# Reading a nanobody interface on a bacterial DUF3006 protein

The nanobody in this study covers a largely acidic surface of a bacterial DUF3006 domain-containing protein, where strands with exposed hydrophobic side chains meet neighbouring helices and loops. All structures and outcomes here are computed predictions, and none has been measured.

Target sequence: MKKLPRIEVGYHAFARGAEEEFGAVRDVRPADKEIIVDVEDFGDVPVPLDAVEAVVEQKVIIDVSQLDEDVRQAIANAHRDEDYP

Starting nanobody: QVQLVESGGGLVQAGGSLRLSCAASGFTSNIYVMYWYRQAPGKEREWVAAIYRRSGSTRYADSVKGRFTISRDNAKNTVYLQMNSLKPEDTAVYYCNVYEIFYGGPGIRYWGQGTQVTVSA

Computed backbone of the complex, before any changes:
Amino acid sequence: MKKLPRIEVGYHAFARGAEEEFGAVRDVRPADKEIIVDVEDFGDVPVPLDAVEAVVEQKVIIDVSQLDEDVRQAIANAHRDEDYP
Amino acid sequence: QVQLVESGGGLVQAGGSLRLSCAASGFTSNIYVMYWYRQAPGKEREWVAAIYRRSGSTRYADSVKGRFTISRDNAKNTVYLQMNSLKPEDTAVYYCNVYEIFYGGPGIRYWGQGTQVTVSA
Repeated sequence: MKKLPRIEVGYHAFARGAEEEFGAVRDVRPADKEIIVDVEDFGDVPVPLDAVEAVVEQKVIIDVSQLDEDVRQAIANAHRDEDYP
Repeated sequence: QVQLVESGGGLVQAGGSLRLSCAASGFTSNIYVMYWYRQAPGKEREWVAAIYRRSGSTRYADSVKGRFTISRDNAKNTVYLQMNSLKPEDTAVYYCNVYEIFYGGPGIRYWGQGTQVTVSA
């Protein structure tokens, strides 16, 4: 059983091993065992707490393999423009 | 118009089975995930199960794992909850919930009217 630190609105969302965030926590729904993550250029997506691997330094680390294919594609696309600051 | 219509509730003895259905219609965008929730008298509504539209992946609350199965018929936009080995503590109104994604903005949740499940000892 995994215990996580408290997640708060505004925490940045990262895929496991990623150097840049793909979004941020928009809402925390503990009674529903999920968070809502604003995925860049996609929209607000419910992410089950079971998919959150770690909470560190105002970041949530998410196992994106547990997310639906449309969300995984959006996360992959979110990093493309950030490579050209 | 968006509609969610639950059915299949009823009275059943402990150890019995029921199958709930939720027919979804009227959506104009992407349904991302469909859920079952339940609410017992005097308690907060709690999540029971989820099924993701594209992958068909499923998730369950610990209290129902191994006893309940969520499934869907994509052609009918219908989600089901097969409830086996029912216990009196499963007594609740069961609600269908759908999360619809809107690109660039907040998603929308829709709730059905609920269907009563009563499990007698």

Numbering runs sequentially along each chain, without an antibody numbering scheme. Every mutation is in the nanobody. Each mutant is made from, and compared with, the template: the best design so far, initially the starting nanobody.

## Mutant 1

Q: What does Tyr99→Asn/Arg109→Trp do in CDR3?

A: It is expected to reduce affinity greatly. In the template, Tyr99 hydrogen-bonds to the backbone of target Asp44 and packs against Asp44 and Pro46, while Arg109 forms a salt bridge with target Glu34 and lies against the like-charged Arg29. The mutant has no reliable binding pose. Asparagine's short reach and tryptophan's lack of charge could each contribute.

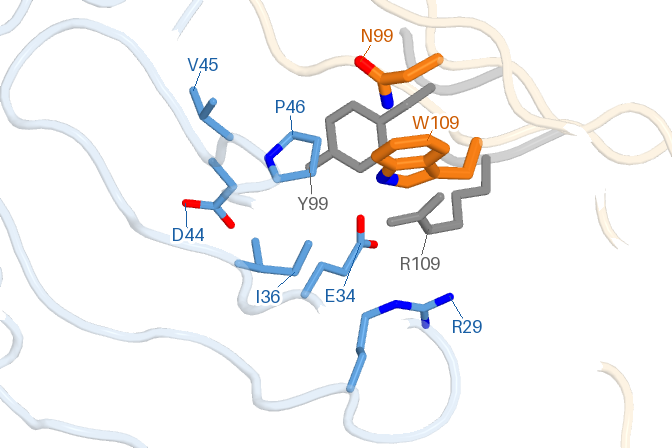
Tyr99→Asn/Arg109→Trp is overlaid on the template's pose near target Arg29, Glu34, Asp44 and Pro46, with old side chains gray, new ones orange and target residues blue. Dashes in these pictures mark polar contacts in a single prediction; only those that persist from model to model count as bonds in the text.

## Mutant 2

Q: How does Tyr99→Phe/Ile101→Leu in CDR3 fare?

A: A large reduction in affinity is expected, and the complex cannot be modelled with confidence. Phenylalanine lacks the hydroxyl that Tyr99 offers the target's Asp44 backbone. Leucine alters the branching of a side chain that rests on target Phe42. This pairing cannot separate the two effects.

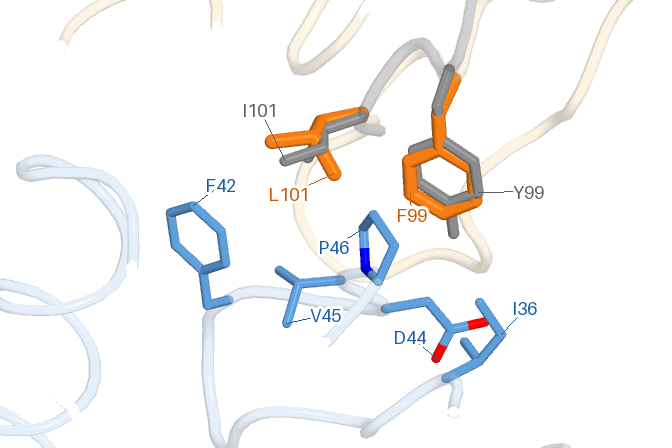
Tyr99→Phe/Ile101→Leu is shown with target Phe42, Asp44, Val45 and Pro46.

## Mutant 3

Q: What follows from Tyr99→Glu alone?

A: Predicted affinity falls sharply, and no dependable pose emerges. Glutamate removes the ring that packs on target Pro46 and brings a negative charge toward target Asp44. It probably supplies neither the packing nor the hydrogen-bond donor this site uses.

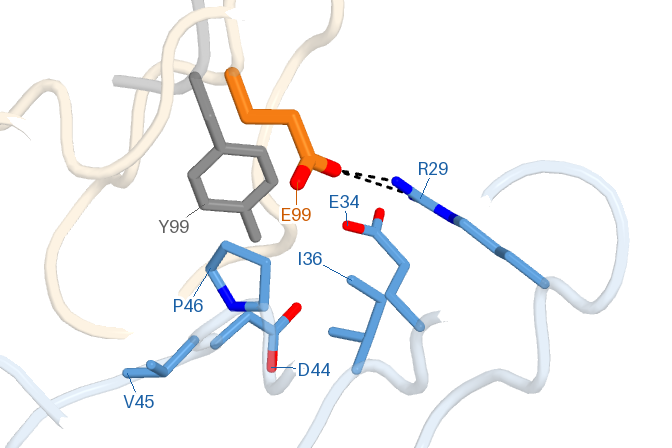
Tyr99→Glu is shown with target Glu34, Ile36, Asp44 and Pro46.

## Mutant 4

Q: What is the effect of Arg54→Pro in CDR2?

A: It is expected to enhance affinity, and becomes the template. Arg54's salt bridge with target Asp70 gives way to proline packing against target Asp68. Nearby, binder Tyr52 leaves Asp68 and hydrogen-bonds to target Glu34, binder Tyr35 packs on Glu34, and binder Val33 meets target Pro46. Binder Arg109 stops packing on target Arg29. Proline restricts the backbone, so it may hold CDR2 in a shape that seats its neighbours better.

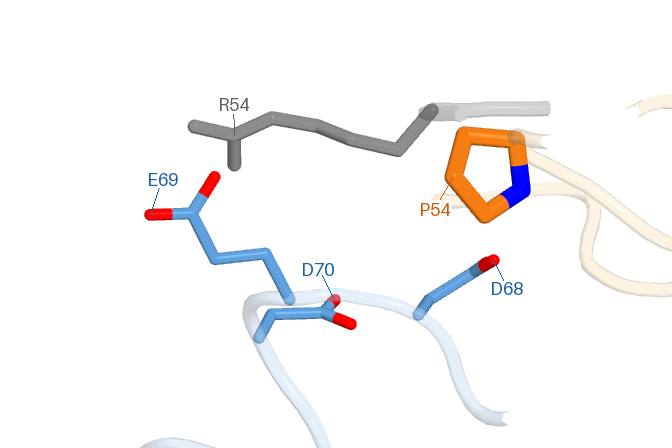
Arg54→Pro is shown with target Asp68, Glu69 and Asp70.

## Mutant 5

Q: How does Gly104→Asn in CDR3 compare?

A: Affinity is expected to rise, so this mutation joins Pro54 in the template. Position 104 keeps its backbone-to-backbone hydrogen bond with target Phe42. The new side chain also packs on target Asp41 and hydrogen-bonds to its backbone. Binder Tyr103 gains packing on Asp41, and binder Arg53 a salt bridge with target Asp68. A small amide seems to extend the contact without disturbing the backbone pairing.

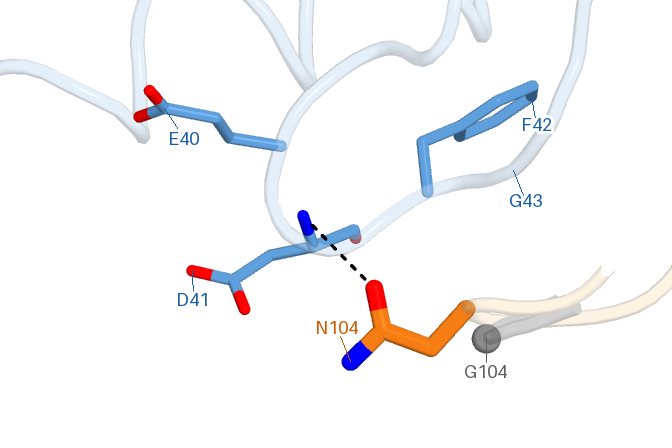
Gly104→Asn is shown with target Glu40, Asp41, Phe42 and Gly43.

## Mutant 6

Q: What happens with Tyr99→Glu/Arg109→Lys?

A: The pair is expected to reduce affinity severely, leaving the binding pose uncertain. Lysine keeps the positive charge that Arg109 presents to target Glu34, but Tyr99's ring and hydroxyl are gone. Glu99 alone had a similar outcome in mutant 3, so little can be learned about lysine.

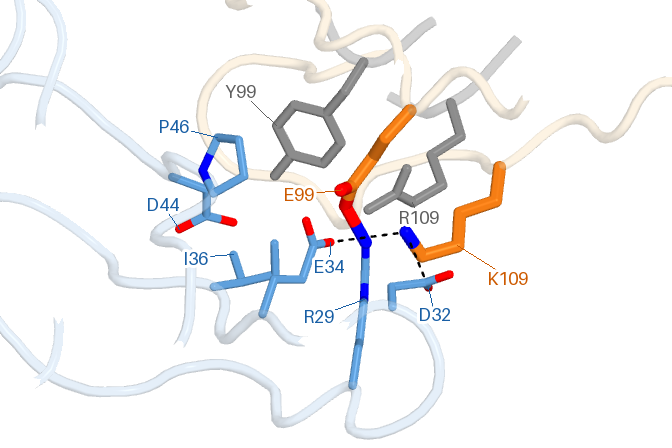
Tyr99→Glu/Arg109→Lys is shown with target Arg29, Glu34, Asp44 and Pro46.

## Mutant 7

Q: What does Tyr52→Met do in CDR2?

A: Much lower affinity is expected. Tyr52 hydrogen-bonds to target Glu34 and packs on Pro46 and Pro48, whereas methionine lies against Asp68 and Val71. The nanobody shifts, and its Tyr32 loses contact with target Val45, Asp68 and Val71. The tyrosine's ring and hydroxyl apparently help position the whole binder.

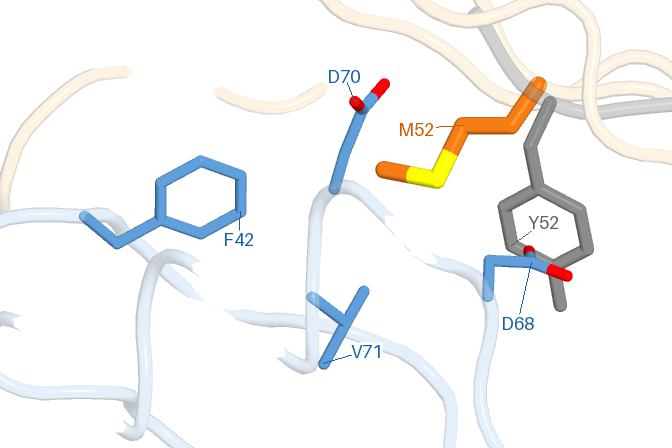
Tyr52→Met is shown with the template overlaid on the new pose, near target Phe42, Asp68, Asp70 and Val71.

## Mutant 8

Q: How does Tyr99→His/Ile101→Val in CDR3 turn out?

A: This is expected to reduce affinity substantially, and no convincing complex forms in the prediction. Histidine is aromatic but may be too short to reach the backbone of target Asp44. Valine offers less surface than Ile101 to target Phe42 and Val45. Either change could matter.

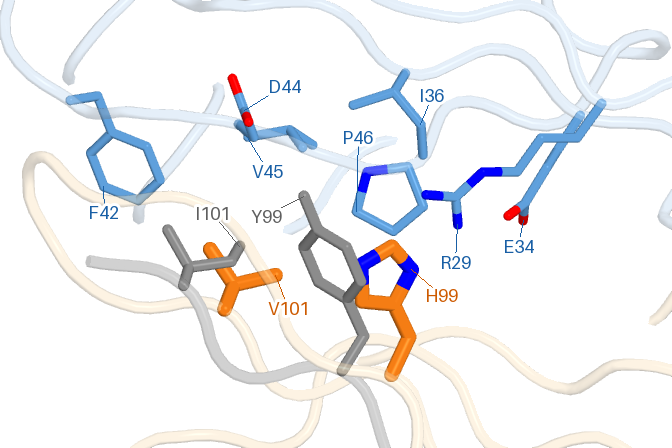
Tyr99→His/Ile101→Val is shown with target Phe42, Asp44, Val45 and Pro46.

## Mutant 9

Q: What comes of Gly107→Tyr in CDR3?

A: Expected affinity drops steeply, with no trustworthy pose. Gly107 only grazes target Asp44, so lost contacts do not explain the result. The loop may need glycine's backbone freedom, or may have no room for a side chain here.

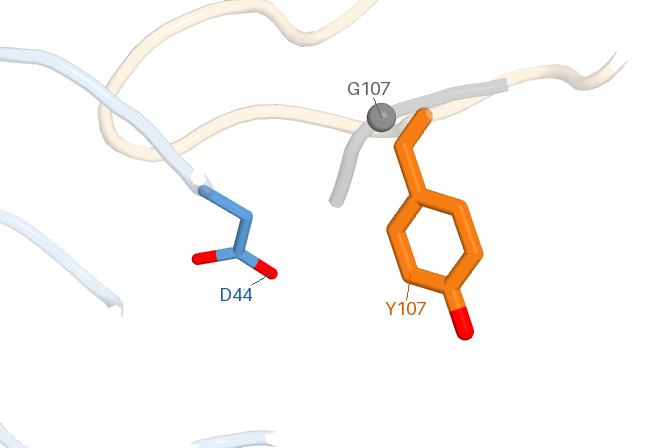
Gly107→Tyr is overlaid on the template's pose beside target Asp44.

## Mutant 10

Q: What does Tyr99→Phe do by itself?

A: It is expected to reduce affinity greatly. The ring still packs on target Asp44 and Pro46 and also touches Ile36, but its hydrogen bond to the Asp44 backbone disappears. Binder Ile101 loses target Val45, and binder Asn104 loses its bond to Asp41. New contacts, including a backbone hydrogen bond from binder Gly107 to Asp44, do not compensate. Since only a hydroxyl is removed, that group probably helps anchor CDR3.

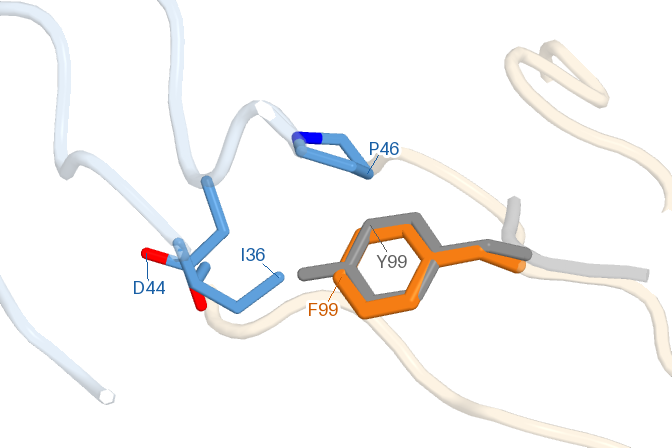
Tyr99→Phe is shown with target Ile36, Asp44 and Pro46.

## Mutant 11

Q: What is the outcome of Tyr35→Val/Tyr52→His, in CDR1 and CDR2?

A: A major loss of affinity is expected, and the nanobody cannot be placed reliably. Both tyrosines hydrogen-bond to target Glu34, and Tyr52 also covers target Pro46 and Pro48. Valine's side chain cannot hydrogen-bond, and histidine has less reach. Glu34 plausibly loses both partners, though neither mutation is tested alone.

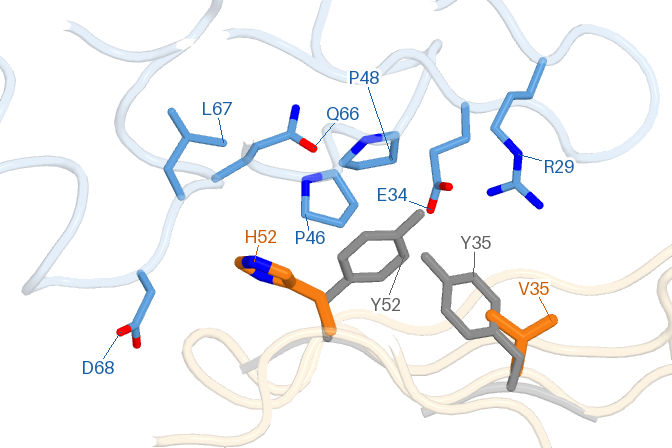
Tyr35→Val/Tyr52→His is overlaid on the template's pose near target Glu34, Pro46 and Pro48.

## Mutant 12

Q: How does Arg53→Ile in CDR2 fare?

A: It is expected to reduce affinity. Arg53 packs on target Asp68 and forms salt bridges with Asp68 and Asp70, while isoleucine makes no lasting contact. Binder Ser55 gains a hydrogen bond to Asp68, and binder Tyr60 loses its backbone bond to target Lys33. The cost could come from the missing charge or from fitting a branched, hydrophobic residue into this loop.

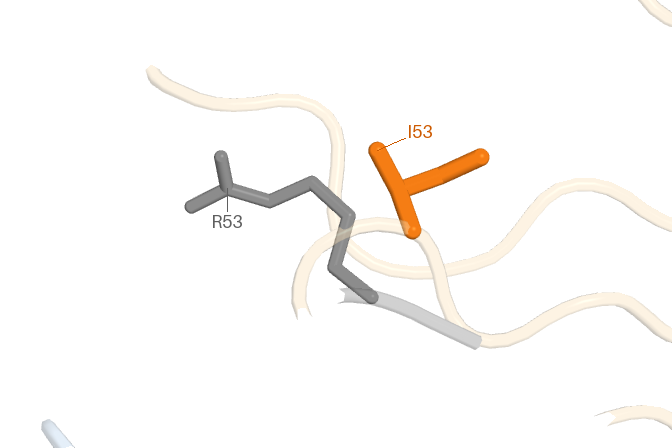
Arg53→Ile is shown with the template overlaid on the new pose and no target residue close enough to draw.

## Mutant 13

Q: What results from Pro54→Arg/Arg109→Gly?

A: Affinity is expected to be far lower, and the pose is unresolved. The mutant gives up Pro54's packing on target Asp68 and Arg109's salt bridge with target Glu34. Earlier designs docked with Arg54, which casts suspicion on Gly109, but the pair does not isolate it.

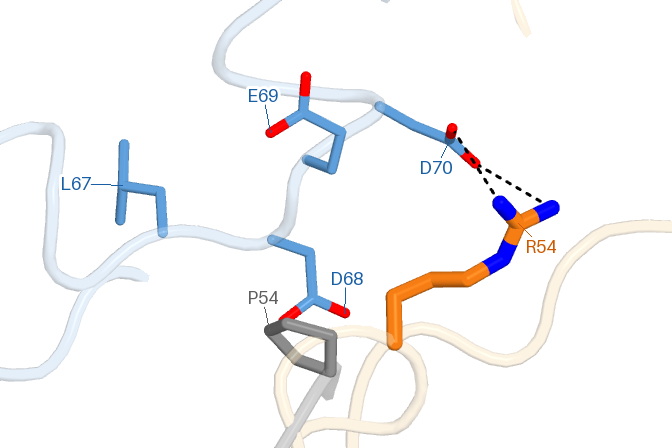
Pro54→Arg is shown with target Leu67, Asp68, Glu69 and Asp70.

## Mutant 14

Q: What does Gly107→Lys do in CDR3?

A: It is expected to reduce affinity markedly. Lysine could in principle pair with target Asp44, which the glycine just brushes, yet no credible pose is found. Tyrosine and lysine fare alike despite their different chemistry, suggesting a limit on space or loop shape.

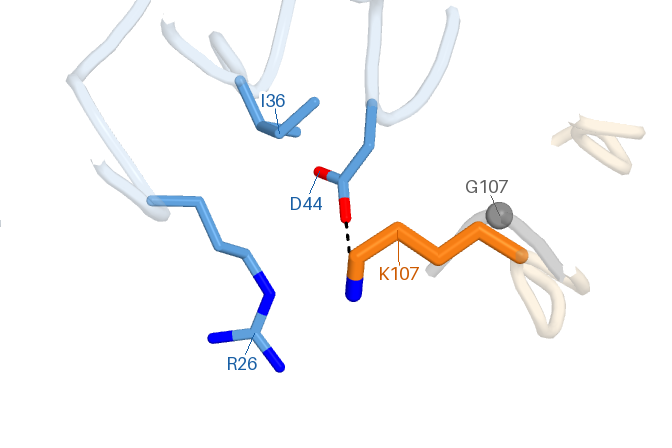
Gly107→Lys is shown with target Arg26, Ile36 and Asp44.

## Mutant 15

Q: How does Gly105→Tyr in CDR3 compare?

A: The prediction is a large fall in affinity. Like the glycine, the tyrosine only skims target Gly43 and Asp44. Meanwhile binder Tyr99 loses its hydrogen bond to the Asp44 backbone, and binder Tyr60 its bond to target Lys33. The added bulk may distort CDR3 enough to displace Tyr99.

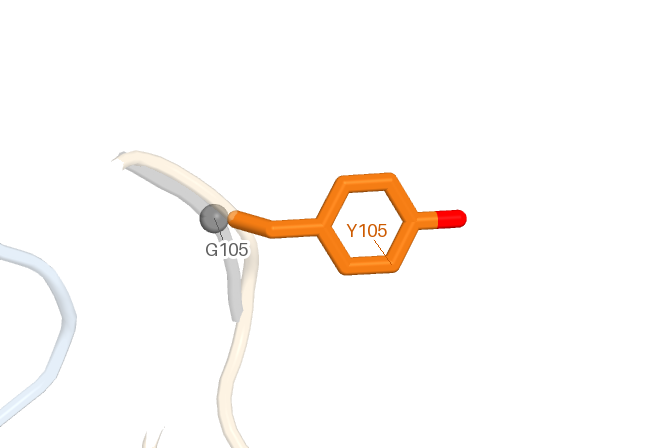
Gly105→Tyr is shown with no target residue close enough to draw.

## Mutant 16

Q: What is the effect of Arg59→Asp in CDR2?

A: The mutation is expected to reduce affinity heavily. Arg59 packs on target Pro48 and Asp50, forms a salt bridge with Asp50 and hydrogen-bonds to Gln66. Aspartate keeps none of this and sets a negative charge beside Asp50, so attraction probably becomes repulsion. Binder Arg53 also loses its salt bridge with target Asp68, and binder Asn104 its bond to Asp41.

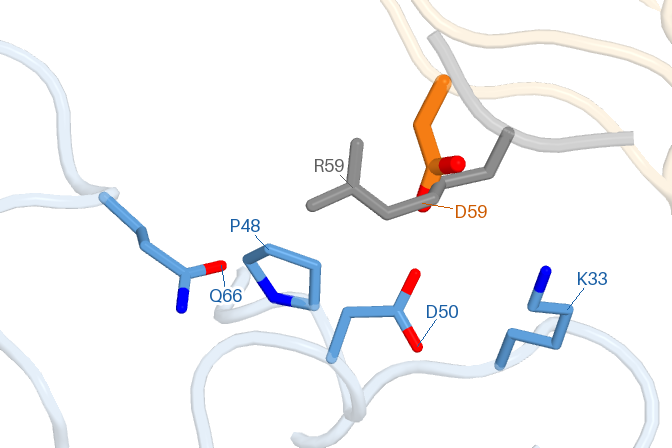
Arg59→Asp is shown with target Lys33, Pro48, Asp50 and Gln66.

## Mutant 17

Q: What happens with Arg53→Gly/Ile101→Leu, in CDR2 and CDR3?

A: Together they are expected to enhance affinity, and both enter the template. Gly53 gives up the salt bridges with target Asp68 and Asp70, while Leu101 keeps isoleucine's packing on target Phe42 and Val45. Binder Ser55 gains backbone and side-chain hydrogen bonds to Asp68, and binder Gly105 pairs with the backbone of target Asp44. The bonds from binder Tyr60 to Lys33 and from Asn104 to Asp41 are lost.

Neither mutation can be credited alone. Still, Arg53's salt bridges are dispensable here, hinting that isoleucine's shape contributed in mutant 12. Leu101 is also tolerated, which points to Phe99 as the trouble in mutant 2.

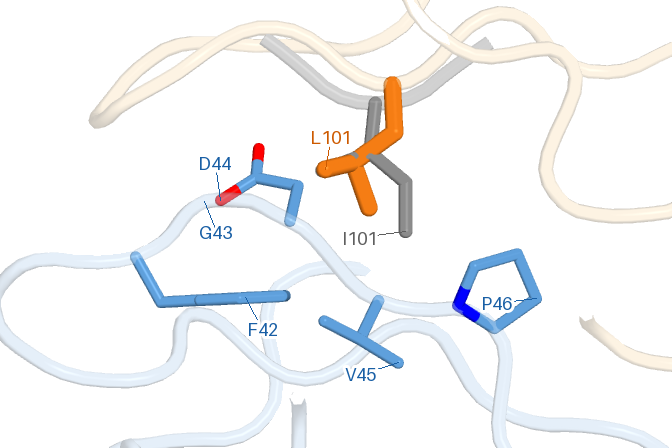
Ile101→Leu is shown with target Phe42, Gly43, Asp44, Val45 and Pro46.

## The resulting design

The best design is mutant 17, carrying Arg53→Gly/Arg54→Pro/Ile101→Leu/Gly104→Asn. Its interface is modelled with confidence, and it is expected to enhance affinity greatly relative to the starting nanobody.

Final nanobody: QVQLVESGGGLVQAGGSLRLSCAASGFTSNIYVMYWYRQAPGKEREWVAAIYGPSGSTRYADSVKGRFTISRDNAKNTVYLQMNSLKPEDTAVYYCNVYELFYNGPGIRYWGQGTQVTVSA

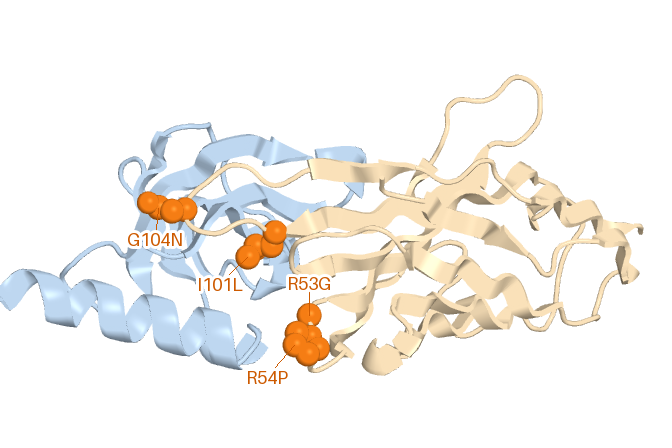
The whole final complex is shown with the target pale blue, the nanobody pale orange and side chains that differ from the start as orange spheres.

## What this target wants from a binder

The predictions favor a CDR3 that hydrogen-bonds along the target's Phe42–Asp44 backbone. Binder position 99 needs tyrosine, with both its ring and its hydroxyl. Position 101 suits an aliphatic residue, leucine or isoleucine, over target Phe42 and Val45. Asparagine is favored over glycine at 104, and glycine is preferred at 105 and 107.

Target Glu34 is served by binder Tyr35, Tyr52 and Arg109, although only Tyr52 is tested alone. Target Asp50 favors the long, positive Arg59. Near target Asp68, the preferred CDR2 has Gly53 and Pro54, with Ser55 supplying hydrogen bonds. Binder Tyr32, Tyr37 and Trp47 add aromatic packing but are never varied.

The predictions argue against replacing Tyr99 or Tyr52, adding bulk at 105 or 107, placing isoleucine at 53, or putting an acid at 59. They also caution against collecting salt bridges simply because the target is acidic: the best design does without the arginines at both 53 and 54.